User: The target is a bacterial PTS EIIA type-2 domain-containing protein.

Target sequence: MWPARWPNSWLRAEVRQMPSLLLRSTSPELMACRLDAPDRAAVISALADRLAEVDPGVDSEQIQRVALAREEIESTAIGDGVALPHARTDGVAAIRLCVATLARPVDWAAFDGVGVQAVFLIMGSRRAPAQQLRVLADVSGLLRSGGLRDELLAAADAAALYAAIRSASTRKA

Starting minibinder: MRRRDDDGESDDDEEERERERRRKRKAMLMRLIRQIKPLYDELLKDASEEDKRELRRIYRRAVEEFREDLR

Folding the sequences together gives this model.
Amino acid sequence: MWPARWPNSWLRAEVRQMPSLLLRSTSPELMACRLDAPDRAAVISALADRLAEVDPGVDSEQIQRVALAREEIESTAIGDGVALPHARTDGVAAIRLCVATLARPVDWAAFDGVGVQAVFLIMGSRRAPAQQLRVLADVSGLLRSGGLRDELLAAADAAALYAAIRSASTRKA
Amino acid sequence: MRRRDDDGESDDDEEERERERRRKRKAMLMRLIRQIKPLYDELLKDASEEDKRELRRIYRRAVEEFREDLR
Repeated sequence: MWPARWPNSWLRAEVRQMPSLLLRSTSPELMACRLDAPDRAAVISALADRLAEVDPGVDSEQIQRVALAREEIESTAIGDGVALPHARTDGVAAIRLCVATLARPVDWAAFDGVGVQAVFLIMGSRRAPAQQLRVLADVSGLLRSGGLRDELLAAADAAALYAAIRSASTRKA
Repeated sequence: MRRRDDDGESDDDEEERERERRRKRKAMLMRLIRQIKPLYDELLKDASEEDKRELRRIYRRAVEEFREDLR
């Protein structure tokens, strides 16, 4: 757990006013509901554009390049239509989570052959590397119970996507 | 009546579907670990001792939760 002197003092004094790192990493503006894209590069491009609109100074092309380079090492598809594209770059100052559902399945070279319909783009700063591990682990935890994917696919708009993430994260906590 | 021949064959089909769901979930959990572990290993190389303790806590908790799901 947290060292008693530092994180416990923060936890006791600030917890009711501070959302988790995962919730601080995302917002309704970083959601894309039923995104229509022909391939995984286009999906990542659309989410990178959303990120650049939220964070001045972020270069969408750089985000696309580093995330696609990570995909080329090994697909981030985890099966059952879900992918977790992720990378770290100096061009990102704060950890960010973008979430999309896709209008139709997109090939992500998944081991199970299932086209991806839910995407979690996790972009981290090279200056704060533990944050990316934390958010990736948190998202993975939300997905292992199975219900979140179905809630996301049922969502009608970006606000509903965000509400599903927030609700799942709060239940987990 | 606890035993029915049709339910016996239906029970075997249901057991097979349940075993398949478990295999699928196990495969997904293994894939999740494969996304987390390389990042964890990379981060440990250059981390301070304080950061190493936090990284180990994050990773161990994620792995322990996955193990509970496999039971």

Expert: All structures and mutation effects here are computed predictions, not measurements.

User: Is I58Y+E65F predicted to improve on the starting design?

Expert: No, it is a large step backward. Y58 keeps isoleucine's packing against target L133 and R134 and adds a hydrogen bond to R134. F65 trades salt bridges with target R144 and K172 for packing and a backbone hydrogen bond. Binder I36 and L55 lose hydrophobic contacts, so the bulky rings may disturb the fit. The start remains the reference.

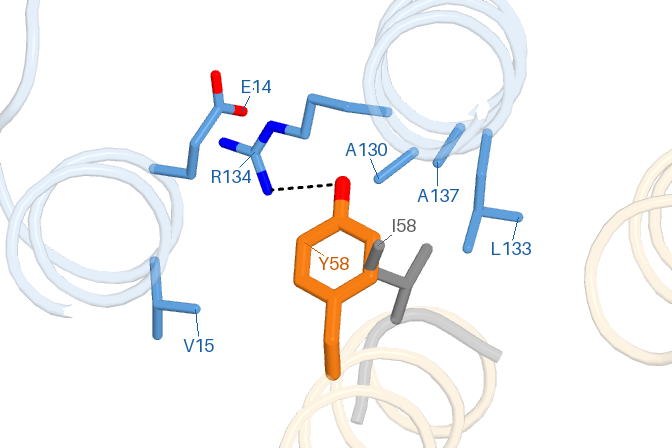
I58Y near target L133 and R134, with the old side chain gray, the new one orange and target residues blue. These views use one predicted model apiece and draw its polar contacts as dashes; the description keeps to bonds found in a majority of the models.

User: Does A27G+Y40L make this a better binder?

Expert: No, a worse one, by prediction. G27 gives up alanine's contact with target F111, and L40 hardly reaches target L133, which tyrosine packs against. Either loss of nonpolar contact could matter, as could glycine's tendency to loosen a helix.

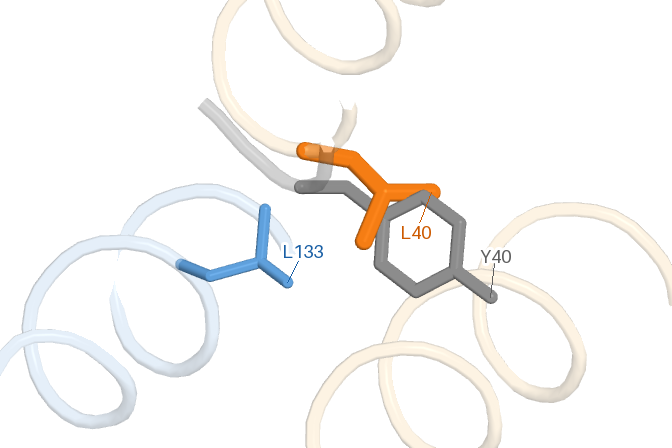
Y40L beside target L133.

User: Estimate whether R31G+L43Y improves, impairs or maintains binding.

Expert: It likely impairs it. G31 loses arginine's salt bridge with target E74 and most of its packing on I78 and F111. Y43 still meets target P129 and adds hydrogen bonds to R88 and Q132, but neighboring binder L39 leaves Q132 and L133 for H86. This mutant alone cannot show which mutation is responsible.

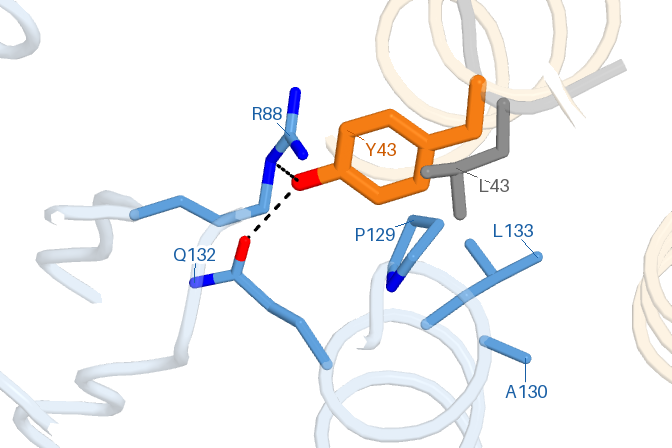
L43Y among target R88, P129 and Q132.

User: Is R31K+E54R expected to beat the reference?

Expert: No, it is a step backward. K31 retains the packing on target I78 and F111 but not the E74 salt bridge. Position 54, previously without a steady contact, now grazes target A130. Its new positive charge might be unwelcome with target R134 nearby, though the contacts do not establish that.

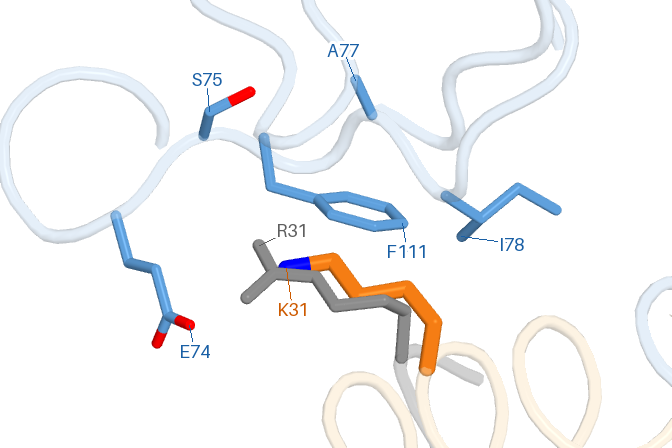
R31K near target E74, I78 and F111.

User: Does R31G alone make a better binder?

Expert: Yes, it is predicted to, and this mutant becomes the reference. The E74 salt bridge goes and target I78 and F111 are only brushed, while binder E54 gains contact with target A130. The contacts hardly explain the gain; perhaps removing a long side chain lets the helix settle. The result points to L43Y as the liability in the earlier pair.

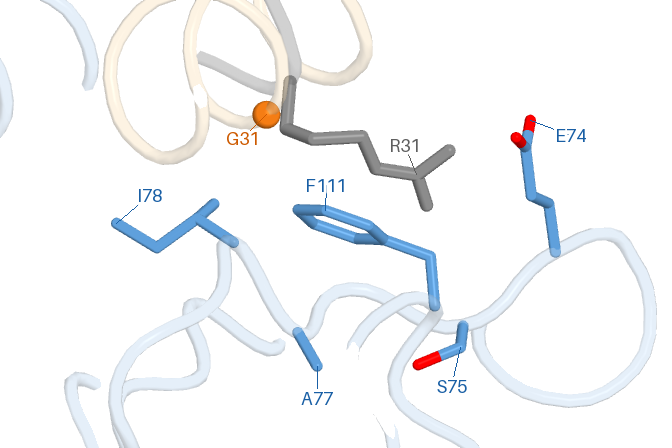
R31G near target E74, I78 and F111.

User: What is the estimate for E65S?

Expert: It likely maintains binding. Serine replaces glutamate's salt bridges to target R144 and K172 with a hydrogen bond to R144. Those charge pairs seem dispensable, perhaps because water competes for them. The reference keeps E65.

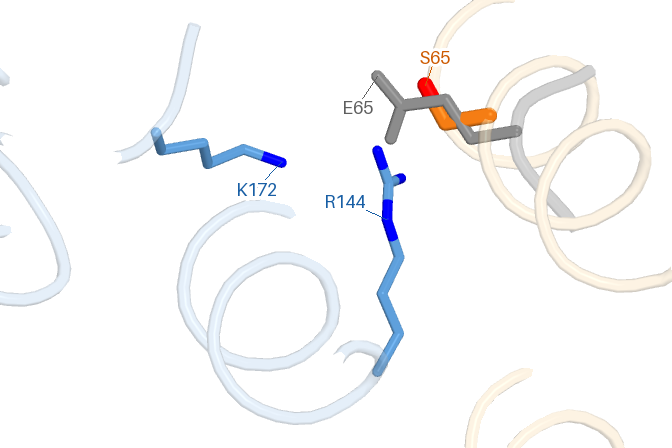
E65S beside target R144 and K172.

User: Is K24E+L55D a predicted improvement?

Expert: No, it is far worse, and the binder cannot be placed reliably, so its new contacts are unknown. In the reference, L55 packs against target A130 and L133, a nonpolar patch ill suited to aspartate. K24 lies just within reach of target D80, which could repel glutamate. Both explanations are plausible.

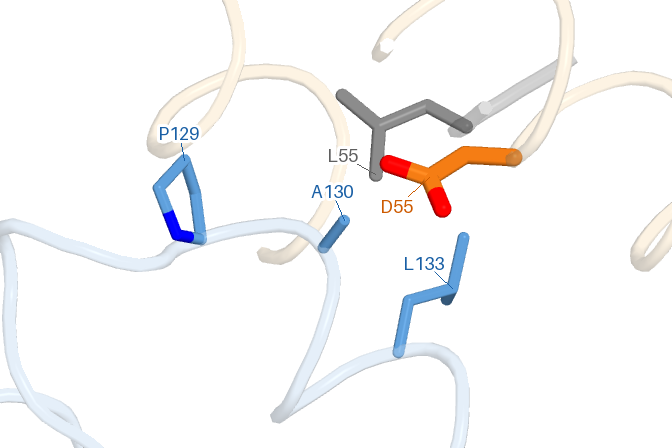
L55D laid onto the reference's pose, near target P129, A130 and L133.

User: Does L43F make a better binder?

Expert: No, the prediction is about the same. The ring keeps leucine's contacts with target R88 and P129 and extends to A130 and L133, but binder L39 and Y40 lose L133. Packing seems to be redistributed more than increased. Since phenylalanine fits, tyrosine's hydroxyl may be the earlier trouble.

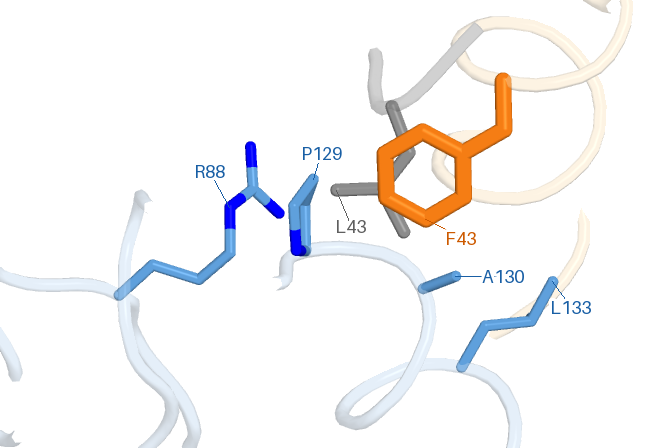
L43F among target R88, P129, A130 and L133.

User: How is A27E+M28L likely to affect binding?

Expert: It likely maintains it. E27 only skims target I78 and F111, where alanine rests against F111. L28 preserves methionine's contact with I78 and also reaches target R144, a conservative hydrophobic exchange. Neither mutation is kept.

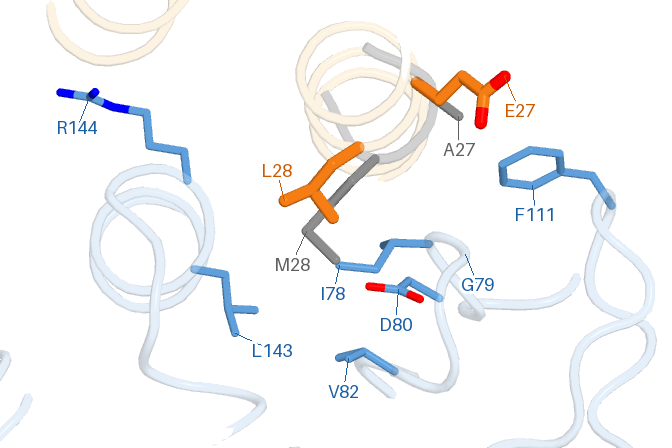
A27E+M28L near target I78, F111 and R144.

User: Is K24R+L32A predicted to beat the reference?

Expert: No, they are roughly equal. R24, like lysine, makes only glancing contact with target D80. A32 still packs against target I78 but no longer reaches S140, while binder I36 picks up target A137 and binder F66 picks up G141. Those gains may offset the smaller side chain.

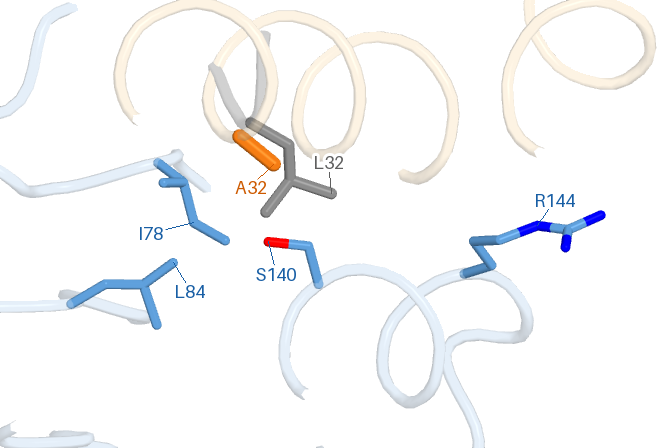
L32A near target I78 and S140.

User: Does L32A+P38L make a better binder?

Expert: Yes, by prediction it does, and both mutations join R31G in the reference. A32 again keeps target I78 and loses S140. L38 lightly touches target R70 and E74, whereas proline has no steady contact. Binder I36 gains target A137, and binder L39 gains H86. Proline disrupts helical hydrogen bonding, so replacing it may steady the first helix, but P38L is not tested alone.

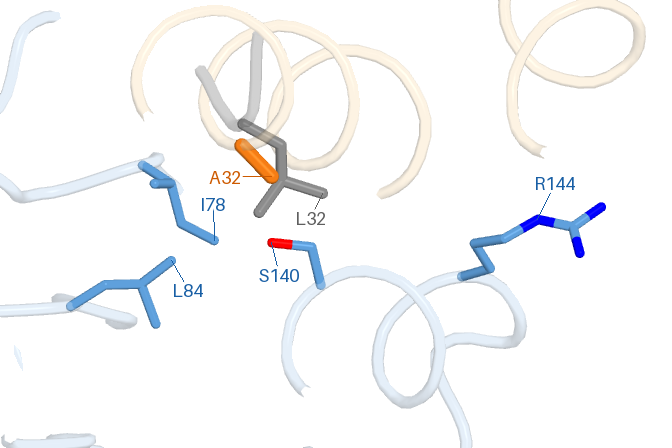
L32A beside target I78 and S140.

User: Estimate the effect of I36L+E65I.

Expert: It likely maintains binding. L36 covers target L136 and A137 just as isoleucine does. I65 still packs against target R144 but gives up the hydrogen bond to it and the salt bridges with R144 and K172, again suggesting that this position needs no charge. The reference stands.

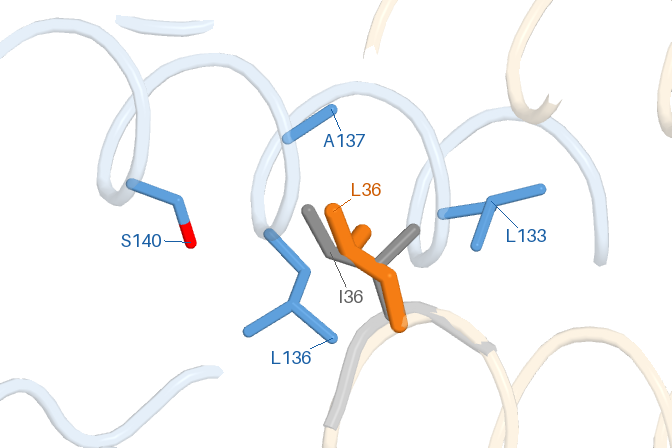
I36L near target L136 and A137.

User: Is L55W expected to be an improvement?

Expert: No, it is a large step backward. Tryptophan keeps leucine's contacts with target A130 and L133 and adds P129. However, binder L39, L43 and E54 lose target H86, R88 and A130, respectively. The ring is probably too big for the site and shifts its neighbors.

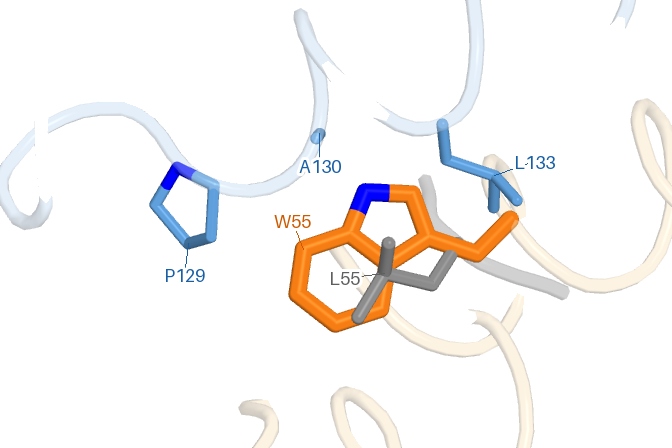
L55W against target P129, A130 and L133.

User: Does I36L+L43A make a better binder?

Expert: No, it is predicted to be much the same. L36 again holds target L136 and A137, while A43 nearly loses leucine's contact with target R88 and P129. Position 43 apparently contributes little through bulk. Neither mutation is carried forward.

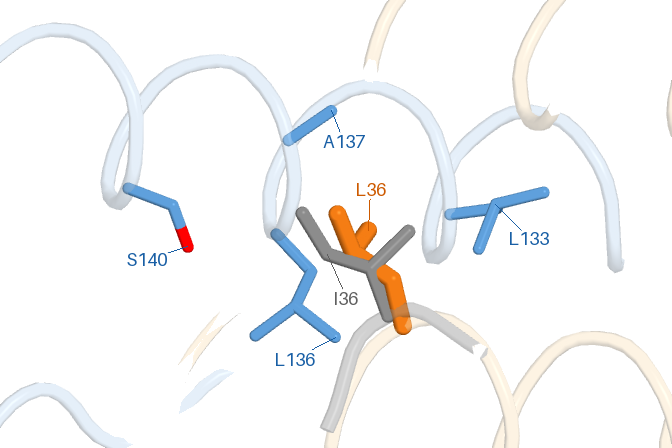
I36L beside target L136 and A137.

User: And the estimate for K24R alone?

Expert: It likely maintains binding. Arginine keeps lysine's packing against target D80 and adds a salt bridge, with no clear benefit, while binder E65 stops packing on target R144. The reference keeps K24.

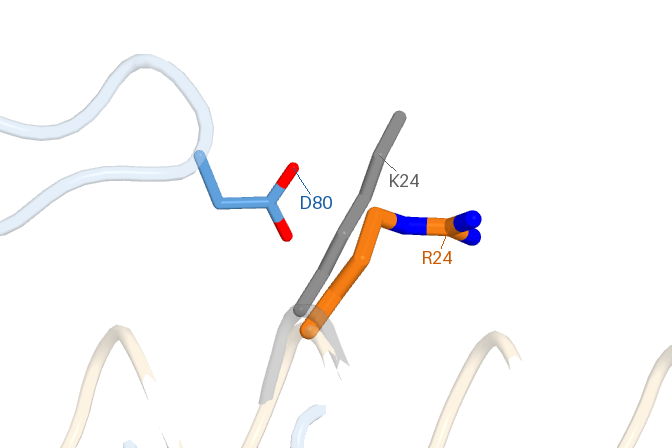
K24R beside target D80.

User: Which design is best overall, and what does this target want?

Expert: The best is R31G+L32A+P38L, predicted to be far better than the start, with a confidently modelled interface.

Its sequence is: MRRRDDDGESDDDEEERERERRRKRKAMLMGAIRQIKLLYDELLKDASEEDKRELRRIYRRAVEEFREDLR

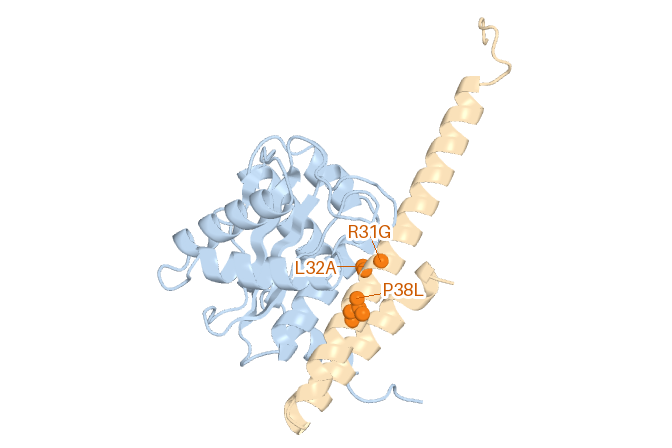
The final complex, with the target pale blue, the binder pale orange and side chains that differ from the start as orange spheres.

The predictions favor well-fitted hydrophobic packing on the target helix spanning P129 to R144. Binder I36, L39, Y40, L55 and I58 cover its A130, L133, L136 and A137, and binder F66 lies against S140, G141 and R144. Leucine suits position 55, and either isoleucine or leucine suits 36. Around target I78, the predictions favor a hydrophobic residue at binder position 28, glycine at 31, and alanine at 32 paired with leucine instead of proline at 38.

Polar contacts remain from binder R34 to target E74, Q35 to target R70, and D69 to target R144, though these positions go untested. Removing salt bridges at binder position 65 or adding one at 24 makes little predicted difference.

The predictions argue against tryptophan at 55 and probably tyrosine at 43, where alanine and phenylalanine are tolerated. They also disfavor I58Y+E65F, K24E+L55D, A27G+Y40L and R31K+E54R, without separating the partners. Above all, they favor keeping the binder's face over target A130 and L133 nonpolar and uncrowded.